# An antibody against a mite fatty acid-binding protein-like target

A lone lysine stood out in a binding site otherwise rich in acidic and hydrophobic residues. It belonged to the target, a fatty acid-binding protein-like molecule from the mite family Pyroglyphidae. All structures and binding effects described here were computed, not measured in a laboratory.

Target sequence: MAIEGKYEMESSEHFEEFVKEMGLEVDMTNIDLSKTSTMEISKDGDSYLIKSNTAGIIHEIKFKLDDEFDDDMNGHKFKNIVKMDGDNKMVQTKTSIDGGKVVNVLREFTDNGCTVKSTYNNVTWTRVYKRV

Starting antibody Fv: VH: DVQLQESGPSLVKPSQTLSLTCSVTGDSITLGFLSWIRKFPGNRLEYMGYVSFFGIKFYNPSLKSRISITRDTSKNQYYLDLNSVTTEDTATYYCANNKLKYWGQGTLVTVSA VL: DIVLTQSPATLSVTPGNSVSLSCRASQSVSNYLHWYQQKSHESPRLLIKYASTSESGIPSRFRGRGRGTRFRLSINSVETEDFGMYFCQQDIKQLLTFGGGTKLEIK

Predicted structure:
């Protein structure tokens, strides 16, 4: 199956718990992550590009599988490596540059969409996307 | 592109709370975090902290007992409150995006009896 | 806190000459070191990001180099509009810190 395409978020669970577990304060008053959130995945040769829009906040990563890359999301610095597990699971390991925090991101693709699970210290932020 | 503008009083008395507003216009998608920075007389810059669109916060530990950074997403405004000010808090205050590429014009706040 | 030490504090130069400004970090910041210019009555202007990458619209006479704890900003053939303050800034950690600045002034 092809993982390239456009996705729209249907649900988000445990974002506040996830951020609090990482040691950060959070206030989600009047914010619904499932509204207007999208993800687009494209591939150019060996390079993937993932463009995410989460409630209006744009984040892009560009990478080759098995190649370490840096990610700077709103001042938070991570080193990343992405691997495929079969043809439908994208496994990303994020390691903070400044504190040894490890976040695991699993993207599991089906014909109907993608489930993205971000886990830190046994707290999992789950996002469900539909293909569009 | 994002445009940022600070507003608030230019004069605050010691022991009071300094309160500033950063108004954001333009393409807010590129904002990410909203940071506050101040520049003291003598050209020393100090990072004060940030708040994200999602309400995630970070404060400079030297200010943590006195500082609050908040936002109102419906107004696209961000706020700085600094409690119990002294004359040492006299500075030009800036808001800036998370990459510190887009800055407001700055507002001078003088703390004086 | 990561301390950034800039030298010299003041640098006097005749337009047309080249200069180099130093920034040293108290611990490694990798390439997470950025350079700003601030002229009187203006907000800081980002010049160089990630030690050596020029921001869009910045004249090529501004060049950055360095990694780890030692960084330099070079200005080739200084123009009259270049006079002002220059700051280095690190963001490897959430607590961003700035150098004390170098004042570039006309000789």

Numbering ran sequentially along each chain. In the starting model, VL Asp91 formed a salt bridge with that lysine, target Lys77. CDR-H2 of VH lay against a hydrophobic patch that included target Phe15, Val19 and Leu24. Each mutant was built on the running best and compared with it.

## 1. VH Phe53Tyr

After VH Phe53Tyr, the binder showed predicted parity in affinity with the starting design, which remained the running best. Both rings packed against target Ile31 and Ile57, and the added hydroxyl found no partner.

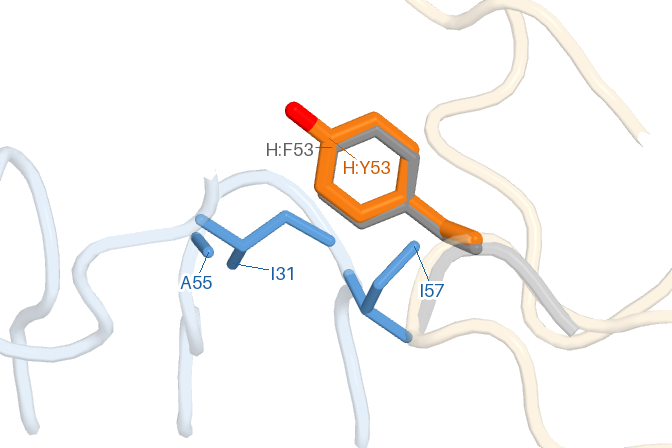
VH Phe53Tyr beside target Ile31, Ala55 and Ile57, with the old side chain gray, the new one orange and target residues blue. Each close-up shows one of several predicted models, with close polar atoms joined by dashes; the text counts only contacts that most of the models share.

## 2. VH Phe53Leu

VH Phe53Leu seemed to leave modelled affinity intact and was not kept. Leucine still touched target Ile57 but no longer Ile31, suggesting that this CDR-H2 position did not need an aromatic ring.

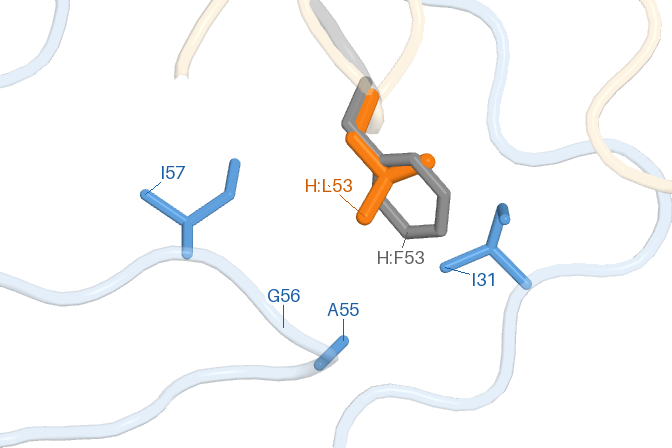
VH Phe53Leu with target Ile31, Ala55, Gly56 and Ile57.

## 3. VH Tyr50Leu/Ile56Met

With VH Tyr50Leu/Ile56Met, computed binding dropped sharply, and the mutant was discarded. In CDR-H2, Tyr50 had only grazed target His76, while Ile56 had packed against target Val19, Leu24 and Val26. Flexible methionine may have suited that patch less than branched isoleucine, but the mutant could not be placed reliably, and neither mutation could be blamed alone.

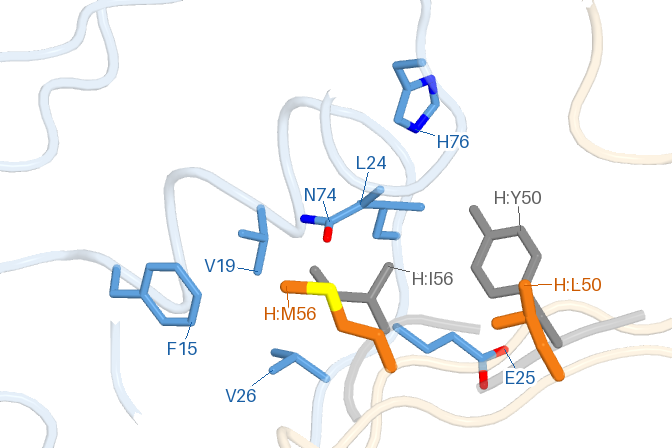
VH Tyr50Leu/Ile56Met near target Val19, Leu24, Val26 and His76.

## 4. VL Gln94Leu

After VL Gln94Leu, the binder showed a predicted gain in affinity and became the running best. Glutamine in CDR-L3 had rested on target His76, whereas leucine covered Gly75 as well. A nonpolar side chain probably lay against this backbone and ring more cheaply than an amide, which must shed water. The gain came although VH Arg71 lost its salt bridge to target Asp27.

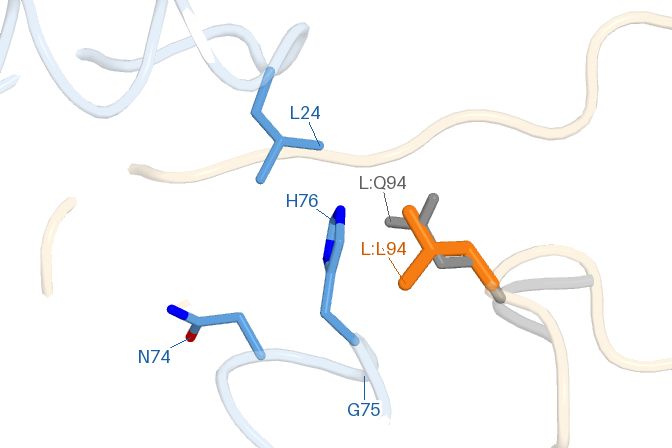
VL Gln94Leu with target Leu24, Asn74, Gly75 and His76.

## 5. VH Phe53Ile

VH Phe53Ile appeared to leave predicted affinity unchanged, so phenylalanine stayed. The ring now lay against target Ala55 and Ile57, while isoleucine reached only Ile57. A modest hydrophobic contact was apparently enough.

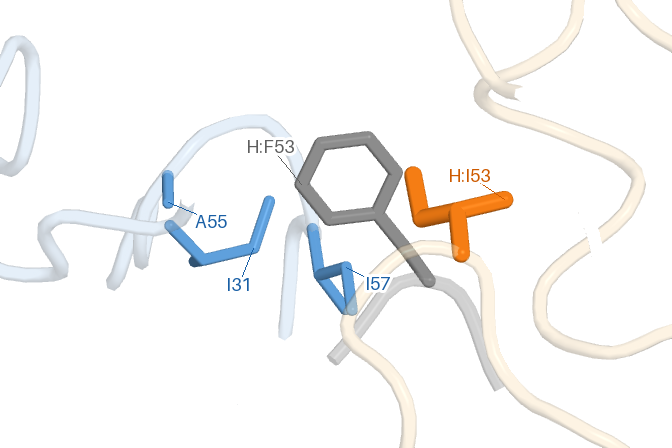
VH Phe53Ile beside target Ile31, Ala55 and Ile57.

## 6. VH Phe53Met and VL Asp91Gln

When VH Phe53Met/VL Asp91Gln was tried, modelled binding fell steeply, and the running best stood. No trustworthy complex emerged. VL Asp91 had held target Lys77 by a salt bridge and a backbone hydrogen bond, and neutral glutamine could not supply the charge. The tolerance of VH position 53 made Asp91Gln the likelier cause, though it was not tested alone.

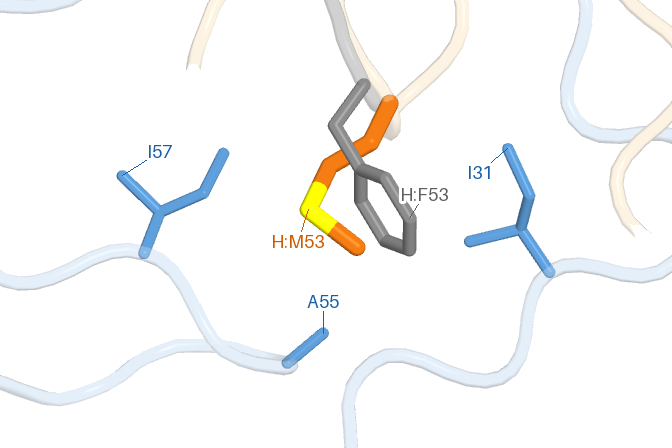
VH Phe53Met with target Ile31, Ala55 and Ile57.

## 7. VH Gly55Lys

After VH Gly55Lys, the binder showed a predicted loss in affinity, and glycine was retained. Glycine had made a backbone-to-backbone hydrogen bond with target Asp27. Lysine replaced it with simple packing and formed no salt bridge, despite the opposite charges. This stretch of CDR-H2 may have depended on glycine's small size or backbone freedom.

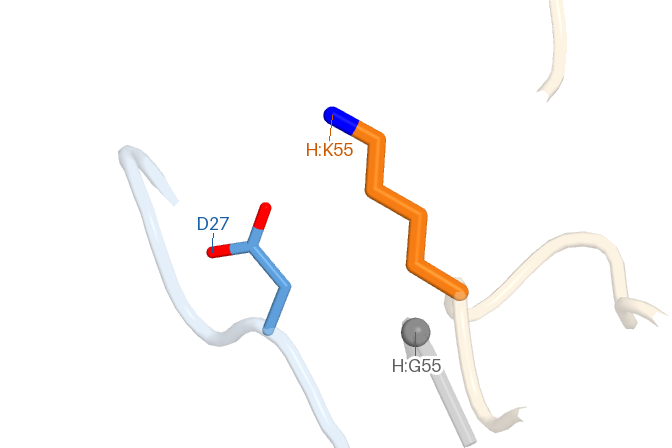
VH Gly55Lys next to target Asp27.

## 8. VH Tyr59Lys

VH Tyr59Lys seemed to enhance computed affinity and was carried forward. Tyrosine had made only glancing contact with target Glu25, whereas lysine formed a salt bridge with it. A long, positively charged side chain suited this acidic loop residue, and the pairing plausibly explained the gain.

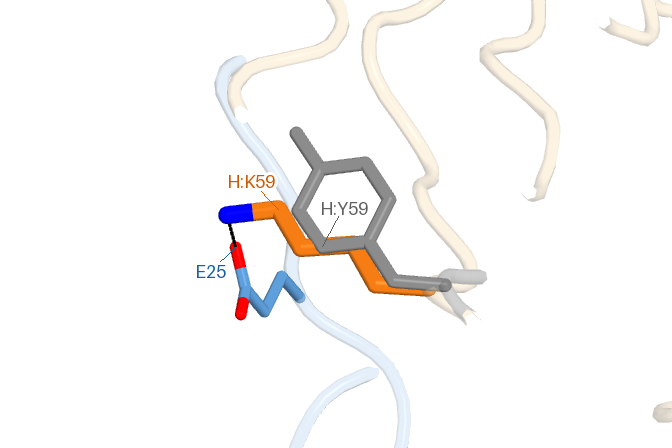
VH Tyr59Lys next to target Glu25.

## 9. VH Gly55Asn

With VH Gly55Asn, predicted binding dropped, and the mutation was set aside. Asparagine preserved the backbone bond to target Asp27 and added hydrogen bonding and packing there. Elsewhere, however, VH Ile29, Phe33 and Phe53 lost contact with target Ile58, Gly75 and Ile31, respectively. Taken with the lysine result, this suggested that a side chain here disturbed the wider fit.

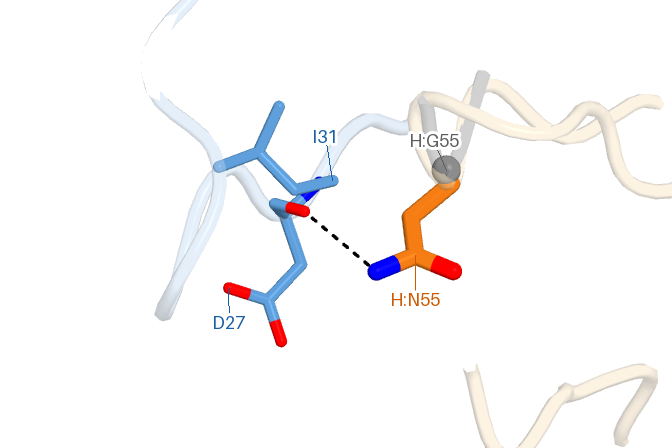
VH Gly55Asn with target Asp27 and Ile31.

## 10. VH Tyr50Arg

After VH Tyr50Arg, modelled affinity fell below that of the running best, so tyrosine stayed. By this stage, Tyr50 both packed against target Asn74 and hydrogen-bonded to its backbone. Arginine kept the bond but lost the packing, and VL Tyr32 lost its hydrogen bond to target Asp70. The flat ring probably supplied a fit that a flexible, charged chain could not.

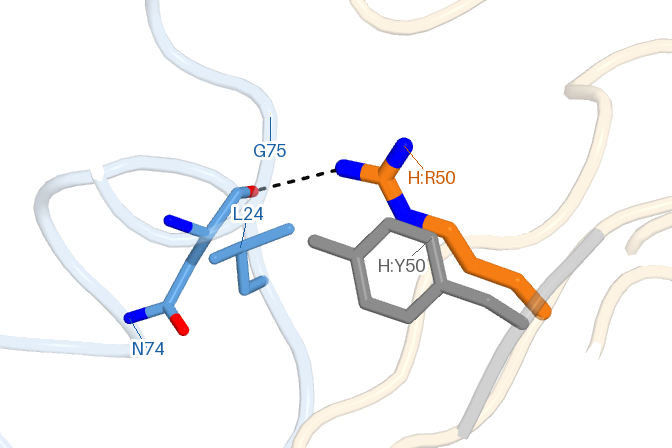
VH Tyr50Arg near target Leu24, Asn74 and Gly75.

## 11. VH Phe53Pro

VH Phe53Pro seemed to leave computed affinity intact and was not adopted. Proline gave up target Ile31 but still touched Ile57, while VH Phe58 gained contact with target Leu24. Even a residue that constrains the backbone was tolerated here.

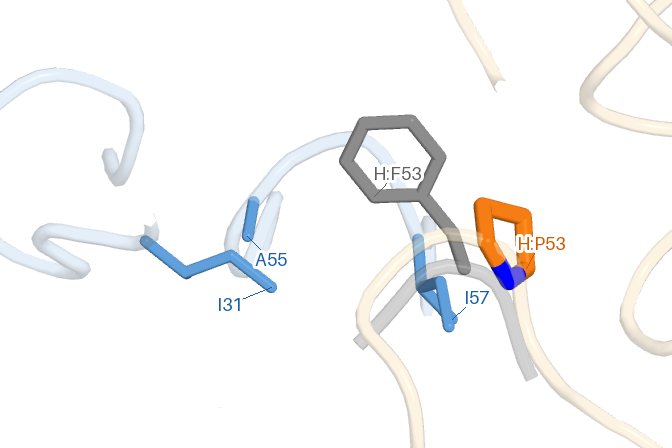
VH Phe53Pro beside target Ile31, Ala55 and Ile57.

## 12. VL Tyr32Glu/Asp91Tyr

When VL Tyr32Glu/Asp91Tyr was tried, predicted binding dropped heavily, and the pair was rejected. The binding geometry became too uncertain to read. Tyr32 in CDR-L1 had hydrogen-bonded to target Asp70 and packed against Lys77 and Ile97, so glutamate risked repulsion from Asp70. Asp91Tyr also removed the charge paired with target Lys77. Either or both could have been responsible.

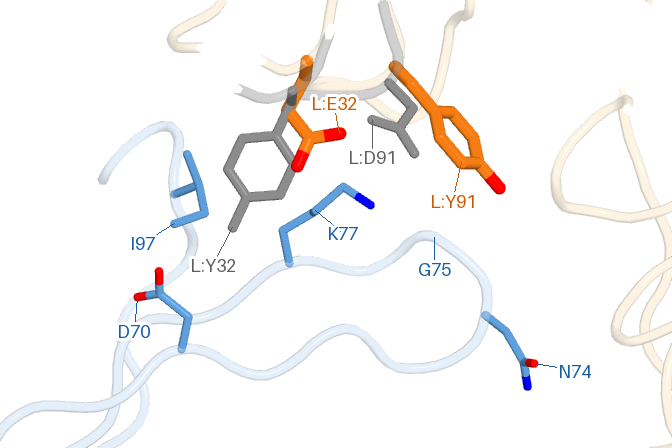
VL Tyr32Glu/Asp91Tyr around target Asp70, Lys77 and Ile97.

## 13. VH Phe54Val/Lys57Ile

After VH Phe54Val/Lys57Ile, the binder showed a predicted gain in affinity and became the running best. Phe54 had lain against target Ile31, Leu33, Thr54, Ala55 and Ile57, whereas the smaller valine touched Phe15 instead. VH Ile57 kept lysine's backbone bond to target Glu25 and added packing on it, while VH Phe58 reached target Leu24. The β-branched residues may have settled CDR-H2 against this edge, but neither mutation could be credited separately.

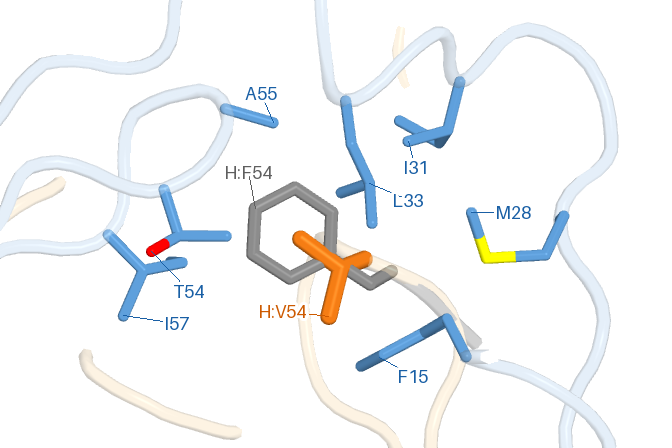
VH Phe54Val with target Phe15, Ile31, Leu33, Thr54, Ala55 and Ile57.

## 14. VL Asp91Trp/Leu94Thr

VL Asp91Trp/Leu94Thr seemed to diminish modelled affinity and was not kept. Tryptophan retained the backbone bond to target Lys77 and packed on Asn74 and Gly75, but lost the salt bridge. Threonine gained a hydrogen bond to target His76 while releasing Gly75. The new contacts apparently did not repay these losses, although the share of each mutation remained unknown.

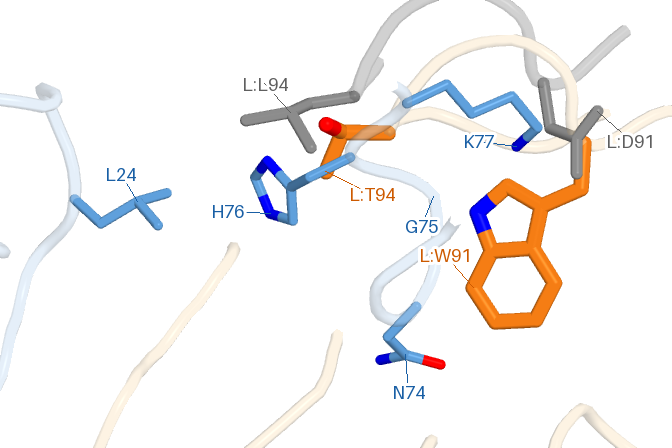
VL Asp91Trp/Leu94Thr near target Asn74, Gly75, His76 and Lys77.

## 15. VL Ile92Leu

With VL Ile92Leu, computed binding held steady, and isoleucine remained. Both isomers packed against target Ile97 from CDR-L3. Leucine also touched target Lys77, to no evident benefit, so either hydrophobic shape appeared adequate.

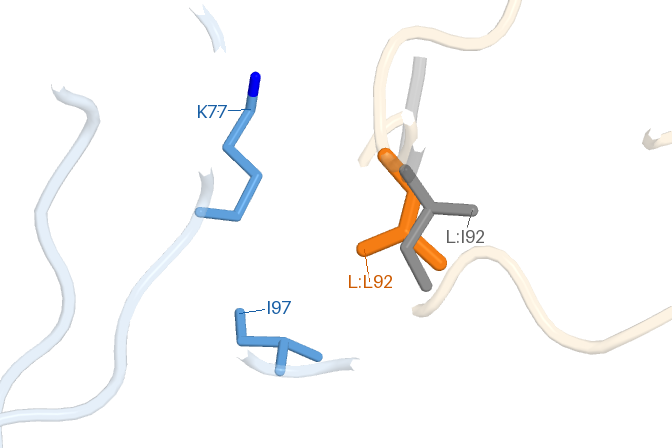
VL Ile92Leu with target Lys77 and Ile97.

## 16. VH Phe33Leu/Ile56Asn

After VH Phe33Leu/Ile56Asn, the binder showed a large predicted loss in affinity, and the running best stood. No dependable binding arrangement was found. Phe33 in CDR-H1 had rested on target Asn74, and Ile56 on target Phe15, Val19 and Leu24. A polar amide would suit that hydrophobic patch poorly, but losing the ring at VH position 33 could also have contributed.

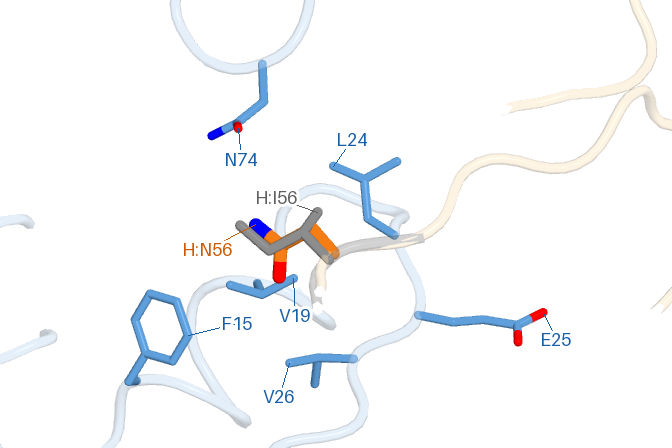
VH Ile56Asn, laid onto the earlier design's pose, near target Phe15, Val19 and Leu24.

## The resulting design

The overall best was mutant 13, carrying VH Phe54Val/Lys57Ile/Tyr59Lys and VL Gln94Leu. It was predicted to bind far better than the starting design, with a confidently modelled interface.

Final sequence: VH: DVQLQESGPSLVKPSQTLSLTCSVTGDSITLGFLSWIRKFPGNRLEYMGYVSFVGIIFKNPSLKSRISITRDTSKNQYYLDLNSVTTEDTATYYCANNKLKYWGQGTLVTVSA VL: DIVLTQSPATLSVTPGNSVSLSCRASQSVSNYLHWYQQKSHESPRLLIKYASTSESGIPSRFRGRGRGTRFRLSINSVETEDFGMYFCQQDIKLLLTFGGGTKLEIK

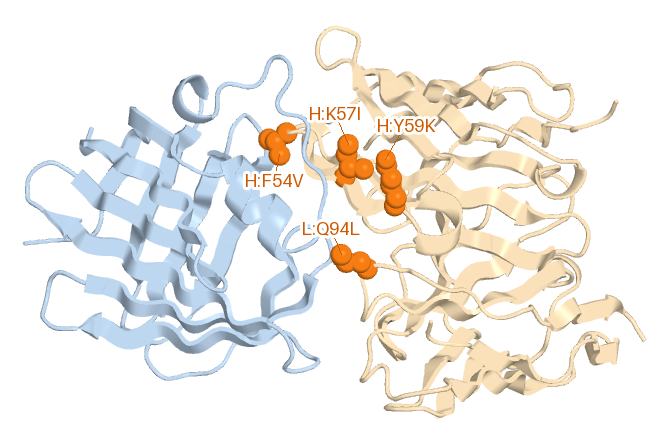
The whole final complex, with the target pale blue, the binder pale orange and side chains that differ from the start as orange spheres.

## What the target wanted

The predictions favored a CDR-H2 lying closely along target Leu24 to Asp27, with glycine at VH 55 and lysine at VH 59 to pair with target Glu25. Branched hydrophobic side chains suited the nearby surface: VH Val54 and Ile56 on the patch around target Phe15, and VH Ile57 against Glu25. Val54 and Ile57 were supported only as a pair.

Across the site, the models favored VH Tyr50 against target Asn74, VL Leu94 over target Gly75 and His76, and an acidic VL Asp91 facing target Lys77. VH 53 accepted varied aromatic and nonpolar residues without gain, and VL 92 took either isoleucine or leucine.

The predictions argued against adding a side chain at VH 55 or placing arginine at VH 50. They also cautioned against replacing VH Phe33, VH Ile56, VL Tyr32 or VL Asp91, although those positions were changed only in double mutants.